The target is riboflavin kinase from *Thermogladius*.

Target sequence: MIALTGRVVSGLGEGALYVDLYRVFFIKYLEIDPFPGTLNIEVDNPVYVSEVLGMINPVRIPPPRPGLGGVLAYPGLIHNLRVYVVRPEKTNHPPRIVEIVSERYLRGYLRLKDGDPVTVVLLA

Starting binder, a nanobody numbered sequentially from its first residue: QVQLVESGGGLVQAGGSLRLSCAVSGRTSDIHVAGWFRQAPGKEREFVAGIVWIADRTYVADSAKGRFTISRDNAKNSVYLQMDSLKPEDTALYYCAARPTFGAFALGREDYYDYWGQGTQVTVSS

Predicted structure:
């Protein structure tokens, strides 16, 4: 079992824009109609997270249009809810913030607040 | 390679305005996000404002909301920070930063930006 744990953090609202820009391809390649936002968690060891994700075969999402990058989507579960951990395909940065996409509004559904611990179980 | 050069800093009285410019050169097609950060003496560098290039969508830190506006000029590959209603607390070294990917939450985290300018000093007197 491979799992990631972090604490819920808030951003500037940019997760909604991110999902909006990729929505058509998230529908096509992940077969979900995503909630317009991301659940973001800050992890203690981004290098370890990067190594763990490197062991998993992601869904590879090509760039939806010029000016955007490709996305690696790693299927997982939070409790019994299907989620995807998403990362830019090309990045120089280990993921200190892990971004999570779902059909559900995870914060509201799970009643999460900033600082709350979240565990994502990655599906191989 | 991408190079960033800030200009427009200076001394200004409280309540005044300044416009900072950031000229972006080199492989500019790789820029997906640009932002402004600032560092006051004895403090950590903090996010001020950011822009997602393809969507022309802007985000401003709470401390600057309603007073600062980020914008860009596609033809000149330039990013601007219009600073109005300046306060002495806005005194800081202001940095332009950019990164090649949009993918995330981390718009306000400096460790996600690959390219940085040298900074331009803004000093707001009482």
């Amino acid at each position: 079992m491979i799992a990631l744990t972090g604490r819920v953090v808030s951003g500037l609202g940019e997760g909604a824009l991110y999902v909006d820009l990729y929505r058509v391809f998230f529908i096509k390649y992940l077969e979900i109609d995503p909630f317009p936002g991301t659940l973001n968690i800050e992890v203690d060891n981004p290098v370890y997270v990067s190594e763990v994700l490197g062991m998993i075969n992601p869904v590879r999402i090509p760039p939806p249009r010029p000016g955007l990058g490709g996305v690696l989507a790693y299927p997982g579960l939070i409790h019994n809810l299907r989620v995807y951990v998403v990362r830019p395909e090309k990045t120089n940065h280990p993921p200190r913030i892990v971004e999570i996409v779902s059909e559900r509004y995870l914060r509201g559904y799970l009643r999460l607040k900033d600082g709350d611990p979240v565990t994502v179980v990655l599906l191989a | 390679q991408v190079q960033l050069v800030e200009s427009g800093g200076g001394l200004v009285q409280a309540g005044g305005s300044l416009r900072l410019s950031c000229a972006v050169s080199g492989r500019t097609s790789d820029i997906h996000v640009a932002g402004w950060f600032r560092q006051a003496p004895g403090k950590e560098r903090e996010f001020v404002a950011g822009i997602v290039w393809i969507a022309d969508r802007t985000y401003v830190a709470d401390s600057a909301k309603g007073r600062f506006t980020i914008s860009r000029d596609n033809a000149k590959n330039s990013v601007y920070l219009q600073m109005d209603s300046l306060k002495p607390e806005d005194t800081a070294l202001y940095y332009c930063a950019a990164r090649p990917t949009f993918g995330a939450f981390a718009l306000g985290r400096e460790d996600y930006y690959d390219y940085w300018g040298q900074g331009t000093q803004v000093t707001v007197s009482s």

All structures and binding outcomes here are computed, judged by a model's own scoring of the interface, and none is measured.

## Step 1: F102T, Y112R, Y113W

Q: How should the variant carrying F102T, Y112R and Y113W, all in CDR3, be ranked against the working design (here, the starting binder) in binding the target?

A: Far below it, by prediction, so the working design is unchanged. In that design F102 lies against the target's L17, Y18 and L21. Y112 stacks on H93, and its side chain hydrogen-bonds the backbone of R96 and I97, while Y113 only grazes H93. The variant has no reliably modelled pose, so its new contacts can't be read. Losing the aromatic ring of Y112 probably hurts, though three edits share the result.

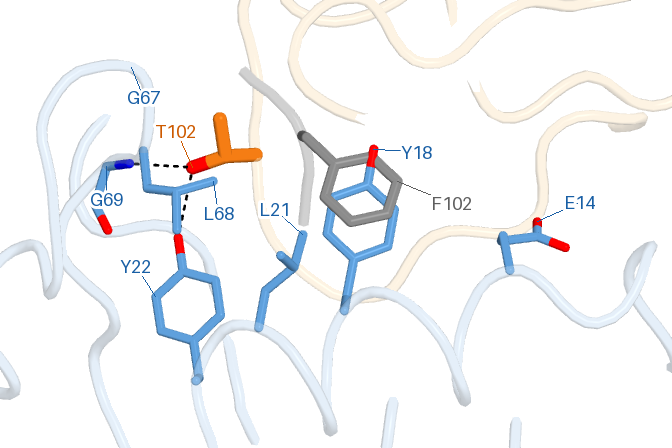
Close-up of F102T, with the old side chain gray, the new one orange and target residues, including Y18, L21 and L68, blue. Here and below, any dashes link polar atoms that lie close in one sampled model; the discussion ignores those that don't recur across predictions.

## Step 2: I54K, R57K, Y112A

Q: Claim: the variant with I54K and R57K in CDR2 and Y112A in CDR3 is a better binder than the working design. Agree or disagree?

A: Disagree; it is predicted to bind far worse, and the working design stays. I54 nestles against target residues R65, G67 and L68, R57 lies along L17, and Y112 holds H93, R96 and I97. The model again finds no dependable pose. One likely problem is I54K, which swaps a greasy side chain for a positive charge beside the target's own positive R65.

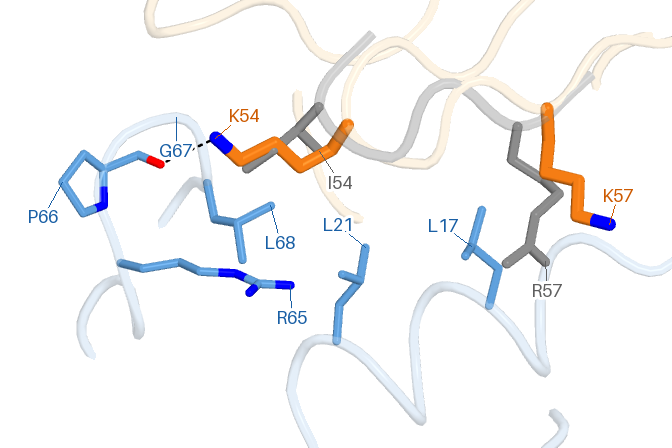
Close-up of I54K and R57K, with target residues L17, R65, G67 and L68.

## Step 3: I54L, F102L, D111S

Q: Does combining I54L (CDR2) with F102L and D111S (CDR3) strengthen how the binder holds onto the target?

A: No, predicted binding gets much weaker, and the edits are dropped. I54 and F102 both fill greasy contacts, the first at the target's G67 and L68, the second at L17, Y18 and L21. D111 hydrogen-bonds H93 through its backbone. Leucine keeps both greasy positions greasy, so the size of the fall is surprising. With no trustworthy pose, the contacts don't explain it.

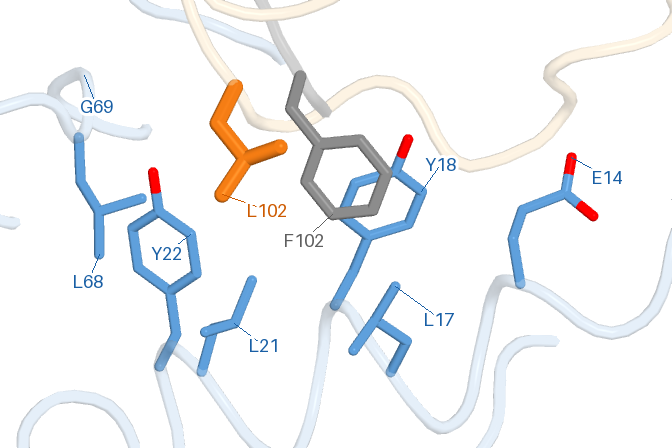
Close-up of F102L, with target residues L17, Y18, L21 and L68.

## Step 4: F105W, L107A

Q: Hypothetically, would F105W and L107A, both in CDR3, make this binder worse at binding the target or better?

A: Much worse, the model predicts, and the working design stands. F105 sits among target residues V9, S10, G11, N40, I97 and E99. As tryptophan it touches only E14 and E99, though its backbone hydrogen bond to E99 survives. L107 gives up its contact with L12 and its backbone bond to E14. The bulkier tryptophan probably doesn't fit where phenylalanine did, but L107A may share the blame.

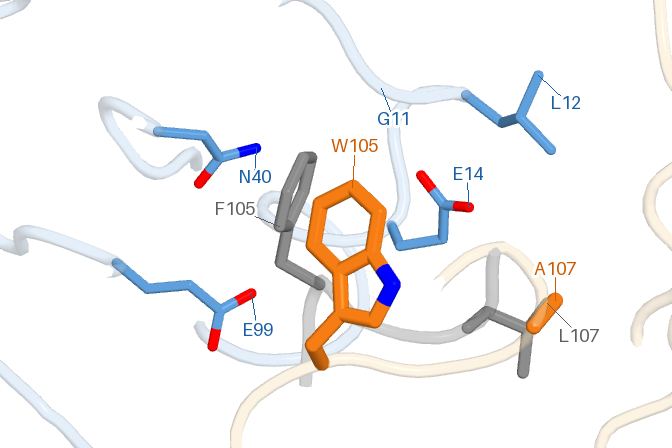
Close-up of F105W and L107A, the old binder laid onto the new pose, with target residues G11, L12, E14, N40 and E99.

## Step 5: R57W, L107H, Y112L

Q: How should the variant with R57W (CDR2), L107H and Y112L (CDR3) be ranked against the working design in binding the target?

A: Far below the reference, as predicted, so nothing is carried forward. R57 rests on the target's L17, L107 touches L12 and bonds to E14 through its backbone, and Y112 anchors at H93, R96 and I97. The variant's pose is too uncertain to interpret. Leucine at 112 can't make the side-chain hydrogen bonds that tyrosine makes, which plausibly contributes.

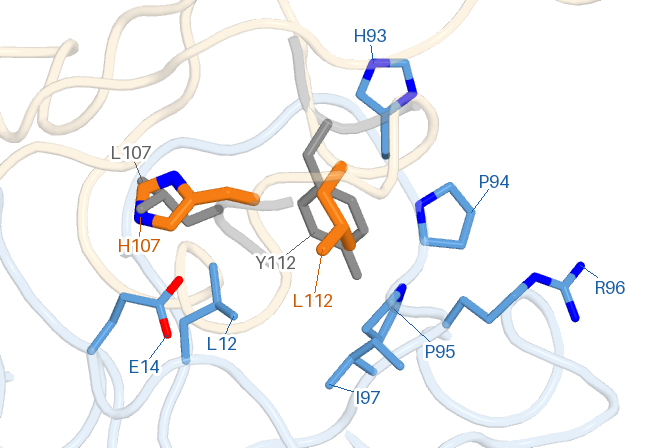
Close-up of Y112L and L107H, with target residues L12, E14, H93, R96 and I97.

## Step 6: Y112T, D114N

Q: Claim: the variant with Y112T and D114N, both in CDR3, is a better binder than the working design. Agree or disagree?

A: Disagree; it is predicted to bind worse, and the working design is kept. Y112 loses its hold on the target's R96 and I97, and T112 merely brushes H93. D114 hydrogen-bonds H93, whereas N114 bonds to N92 instead. F105, itself unedited, leaves V9, S10 and G11 and picks up P88. Threonine is probably too small to replace the tyrosine, though D114N isn't tested apart from it.

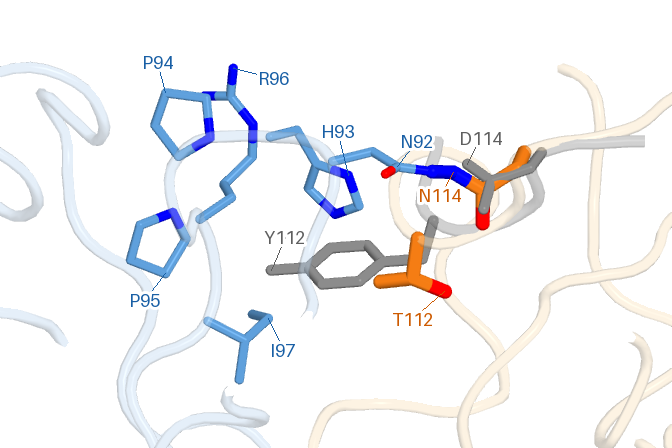
Close-up of Y112T and D114N, with target residues N92, H93, R96 and I97.

## Step 7: F102Y, G103P

Q: Does the CDR3 pair F102Y and G103P strengthen how the binder holds onto the target?

A: No, binding is predicted to weaken, and the pair is set aside. Y102 gains a hydrogen bond to the target's Y18 and reaches V71 and P88, but leaves L17 and L21. P103 now rests on P88, where G103 made only slight contact. Meanwhile F105 loses V9 and its backbone hydrogen bond to E99. The new contacts seemingly don't repay those losses.

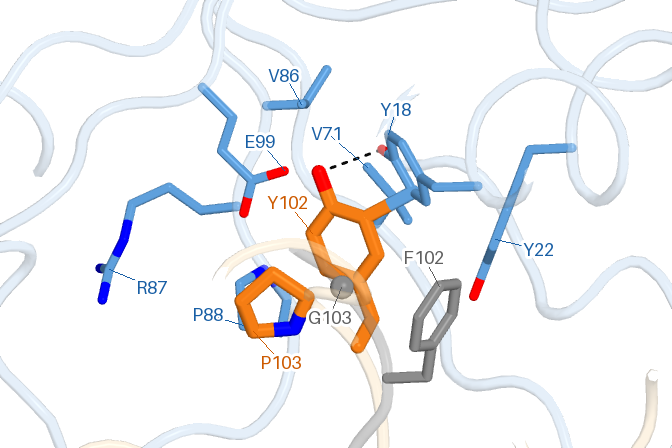
Close-up of F102Y and G103P, with target residues Y18, V71, P88 and E99.

## Step 8: H32Y, A106S, Y113W

Q: Hypothetically, would H32Y (CDR1) with A106S and Y113W (CDR3) make this binder worse at binding the target or better?

A: Worse, by prediction, and the working design holds its place. H32 hydrogen-bonds the target's G67 backbone and touches L68. Y32 does much the same, bonding to the L68 backbone instead. Positions 106 and 113 stay at the fringe, near E14 and H93. F105 loses V9, S10 and G11, while Y59, T101 and D114 gain contacts with L17, K90 and H93. This mixed picture doesn't clearly explain the drop.

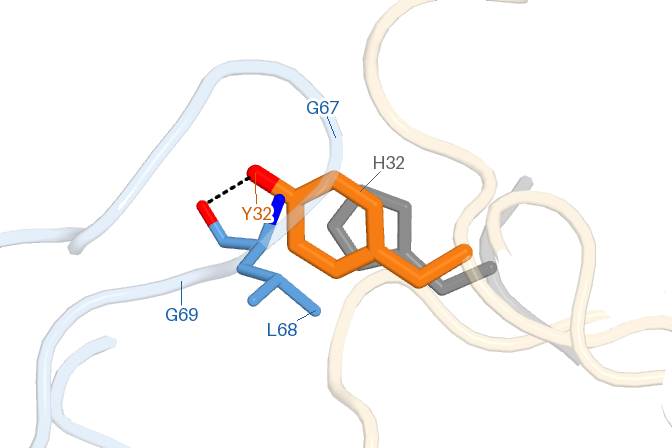
Close-up of H32Y, with target residues G67, L68 and G69.

## Step 9: V52I, T101G

Q: How should the variant with V52I (CDR2) and T101G (CDR3) be ranked against the working design in binding the target?

A: Well below it, the model predicts, so the working design remains. I52 keeps V52's contact with the target's L17. T101 rests on P88, but G101, with no side chain, hardly meets it. D30 gains a salt bridge to K90, yet F105 loses E99, and Y112 trades H93 for I97. The lost side chain at 101 may matter, but the contacts don't account for so large a fall.

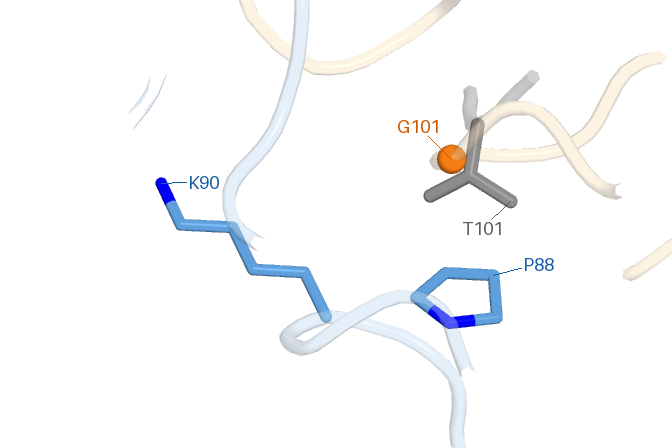
Close-up of T101G, with target residues P88 and K90.

## Step 10: A55T, Y59F, F102I

Q: Claim: the variant with A55T and Y59F (CDR2) and F102I (CDR3) is a better binder than the working design. Agree or disagree?

A: Disagree; it is predicted to be the weaker binder, and the edits go no further. T55 has a looser contact with the target's L17 than A55. F59 keeps L12 and E14 and adds G13 and L17. I102 holds Y18, gains L68 and leaves L17 and L21. Elsewhere H32 loses L68, and F105 swaps V9 and S10 for Y18. Gains and losses are so mixed that no single cause stands out.

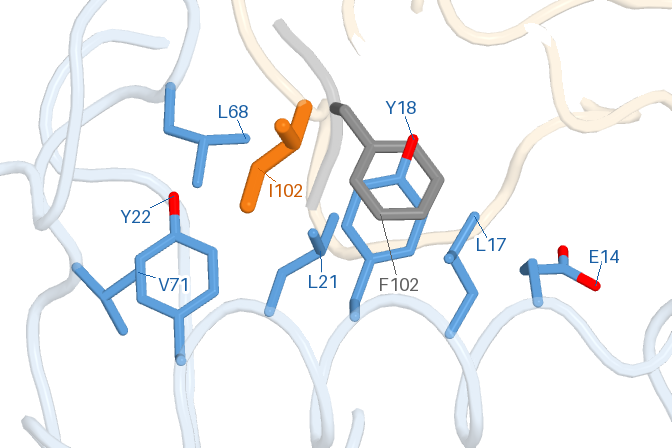
Close-up of F102I, with target residues L17, Y18, L21 and L68.

## Step 11: R57K, F102W

Q: Does pairing R57K (CDR2) with F102W (CDR3) strengthen how the binder holds onto the target?

A: No, the prediction is weaker binding, and the working design carries on unchanged. K57 still lies on the target's L17, as R57 does. W102 abandons L17, Y18 and L21 for V71 and P88. V52 gains Y18, but H32 loses L68 and F105 loses V9 and S10. The larger tryptophan probably can't sit where phenylalanine sat, though R57K is changed alongside it.

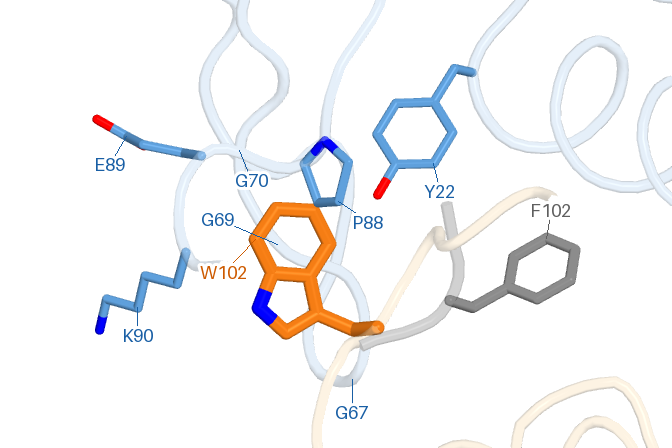
Close-up of F102W, with target residues Y22, G67, P88 and K90.

## Step 12: F102T, R109Y

Q: Hypothetically, would F102T and R109Y, both in CDR3, make this binder worse at binding the target or better?

A: Better, by prediction, and both edits are carried forward. The pose shifts: T102 leaves L17, Y18 and L21 and rests on the target's K90. R109 has a salt bridge to E42 but also sits near the like-charged R96; Y109 gives up the bridge and still covers R96 and I97. H32 now hydrogen-bonds Y18, and V52 reaches it too, while F105 loses V9 and S10. Removing the clash of charges at R96 may help, but the two edits can't be separated.

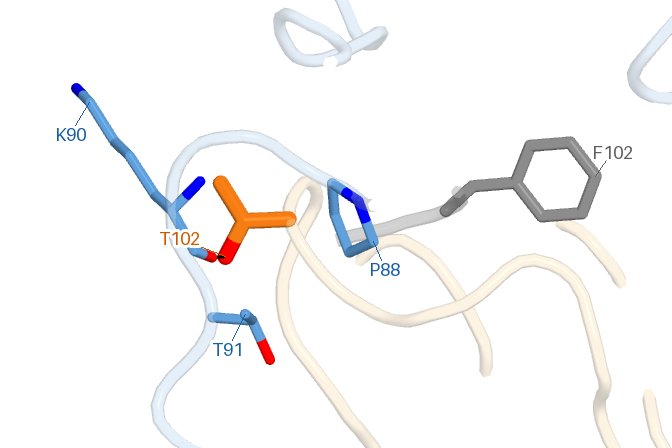
Close-up of F102T, the old binder laid onto the new pose, with target residues P88, K90 and T91.

## Step 13: P100D, T101V, A104P

Q: How should the variant adding P100D, T101V and A104P in CDR3 be ranked against the working design, which now holds T102 and Y109?

A: Above the reference, the model predicts, so all three edits join the working design. Position 100 has no steady contact before or after. T101, which touches the target's G67 and L68 in the shifted pose, becomes V101 against L68 and G69. P104 keeps A104's slight contact with P88 and E99. T102 gains T91, including a backbone hydrogen bond, and the Y112 side chain adds one to the P94 backbone. Valine's greasier side chain probably suits L68, but the gain belongs to the group.

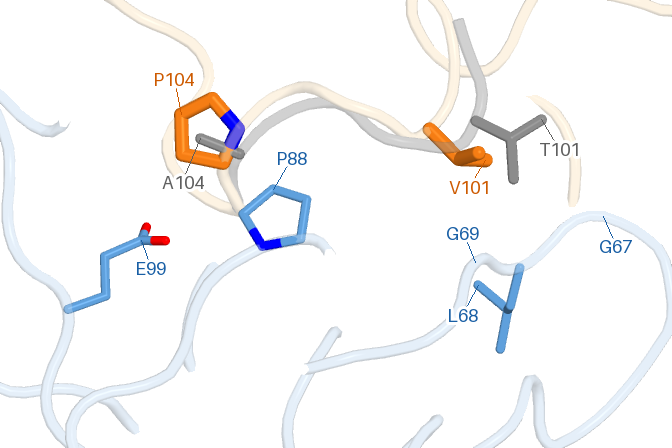
Close-up of T101V and A104P, with target residues G67, L68, G69, P88 and E99.

## Step 14: I54S, Y59M, G103L

Q: Claim: the variant with I54S and Y59M (CDR2) and G103L (CDR3) is a better binder than the working design. Agree or disagree?

A: Disagree; predicted binding is far worse, and the working design stays. S54 hydrogen-bonds the target's G67 backbone but loses L68. M59 keeps L12, G13 and E14 and loses L17. L103 gains Y18, Y22 and V71, yet H32 loses Y18 and V52 loses L17. Polar serine is probably a poor match for greasy L68, though it is only one of three edits.

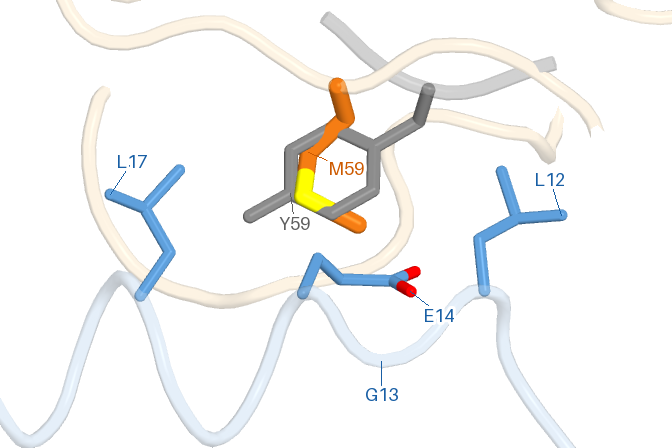
Close-up of Y59M, with target residues L12, G13, E14 and L17.

## Step 15: H32P, Y112R

Q: Does combining H32P (CDR1) with Y112R (CDR3) strengthen how the binder holds onto the target?

A: No, binding is predicted to become much weaker, and neither edit is kept. H32 holds the target's Y18 and the G67 backbone; P32 has no steady contact. R112 forms a salt bridge with E99 and keeps a bond to the I97 backbone, but loses H93 and the bonds to P94 and R96. The new charge pair evidently doesn't make up for what the histidine and the aromatic tyrosine supplied together.

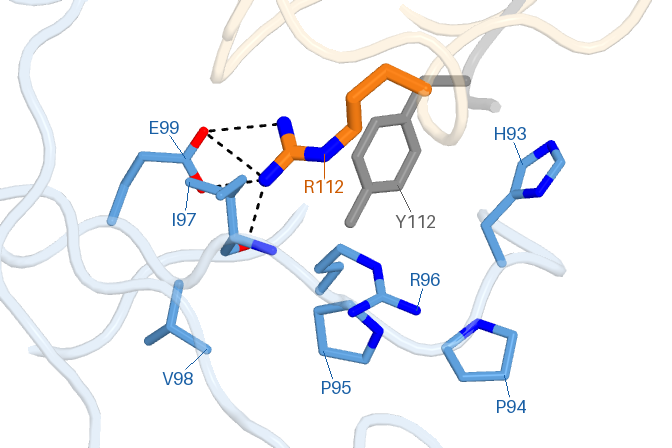
Close-up of Y112R, with target residues H93, P94, R96, I97 and E99.

## Step 16: Y59H, A106S

Q: Hypothetically, would Y59H (CDR2) and A106S (CDR3) make this binder worse at binding the target or better?

A: Much worse, according to the model, so the working design is untouched. Y59 spans the target's L12, G13, E14 and L17. H59 hydrogen-bonds the L12 backbone but loses G13 and L17. S106 keeps its backbone bond to E99 and adds a hydrogen bond to E14. V52 loses Y18, and T102 loses its backbone bond to T91. Histidine is smaller and more polar than tyrosine, which may explain the lost contact with L17.

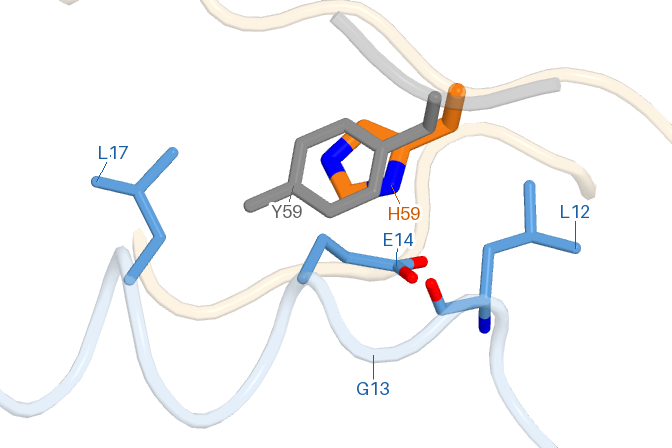
Close-up of Y59H, with target residues L12, G13, E14 and L17.

## Step 17: R57S, T102F

Q: How should the variant with R57S (CDR2) and T102F (CDR3) be ranked against the working design in binding the target?

A: Far below, in the model's prediction, and the working design is retained. S57, shorter than R57, hardly reaches the target's L17. F102 returns to L17, Y18 and L21, adds L68, and makes backbone hydrogen bonds to Y22, G67 and G69. But the pose shifts, T102's contacts with K90 and T91 go, and H32 loses Y18 and its bond to G67. The contacts alone don't explain so large a fall.

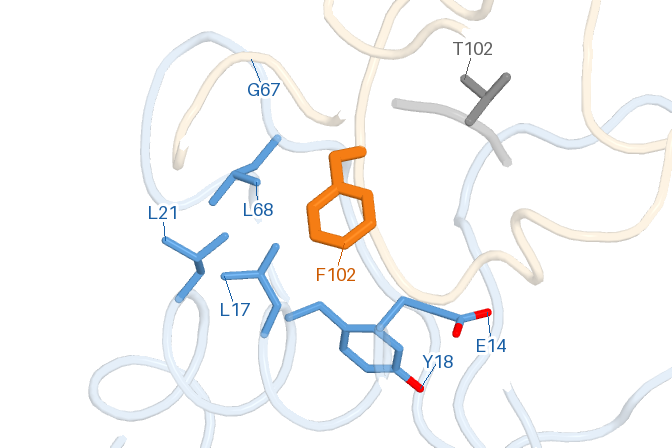
Close-up of T102F, the old binder laid onto the new pose, with target residues L17, Y18, L21, G67 and L68.

## Step 18: G103Y, A106N

Q: Claim: the variant with G103Y and A106N, both in CDR3, is a better binder than the working design. Agree or disagree?

A: Disagree; it is predicted to bind far worse, and the working design stands. Y103 rests on the target's P88 and hydrogen-bonds E99, where G103 makes only slight contact. N106 adds I97 and a side-chain bond to E99, while its backbone bond moves from E99 to E14. H32 loses Y18 and V101 loses L68. Larger side chains here probably disturb neighbouring contacts, despite the bonds they add.

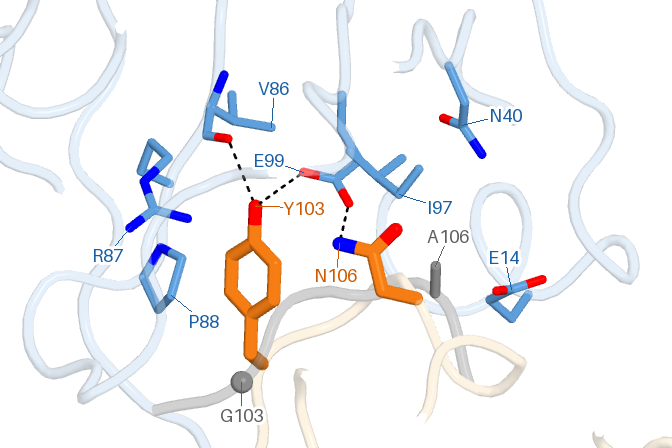
Close-up of A106N and G103Y, with target residues E14, P88, I97 and E99.

## The design that results

The best design overall is the one from step 13. It differs from the start by P100D, T101V, F102T, A104P and R109Y, and is predicted to bind far better than the start.

Final binder sequence: QVQLVESGGGLVQAGGSLRLSCAVSGRTSDIHVAGWFRQAPGKEREFVAGIVWIADRTYVADSAKGRFTISRDNAKNSVYLQMDSLKPEDTALYYCAARDVTGPFALGYEDYYDYWGQGTQVTVSS

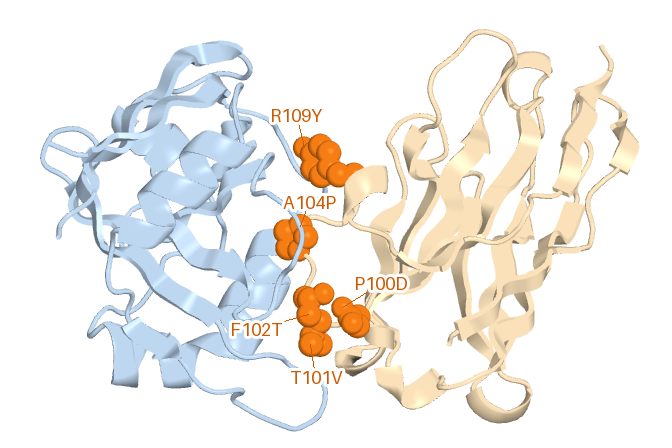
The whole final complex, with the target pale blue, the binder pale orange and the side chains that differ from the start shown as orange spheres.

## What this target wants from a binder

Every step changes at least two residues, so these lessons are what the predictions favor, not proof about single edits.

The clearest anchor is Y112. Its ring lies against the target's H93 and I97, and its side chain bonds to the backbone of P94, R96 and I97. Arginine, alanine, leucine and threonine all appear in weaker variants, so the position favors an aromatic side chain that can also hydrogen-bond.

CDR2 offers the target's L17 and L68 a mostly greasy surface. Position 54 favors isoleucine: lysine, serine and even leucine come with large losses. Y59 covers L12 through L17, and phenylalanine, methionine and histidine all accompany declines. R57 lies along L17, and no replacement there comes with a gain.

In CDR1, H32 reaches Y18 and the G67 backbone; tyrosine and proline both arrive with losses.

In CDR3, position 102 depends on its surroundings. Threonine fails beside Y112R and Y113W but succeeds beside R109Y, where it settles by K90 and T91. Large or greasy side chains there never accompany a gain. Position 101 seems to want a modest greasy side chain facing L68, and position 109 an uncharged aromatic near R96. F105 and L107 are best left alone on present evidence, as are the small residues G103 and A106.

What to avoid, then, is extra positive charge near R65 and R96, polar side chains facing L68, and bulk at 103 or 106. New contacts are no guarantee either: several variants gain hydrogen bonds or salt bridges and are still predicted to bind worse.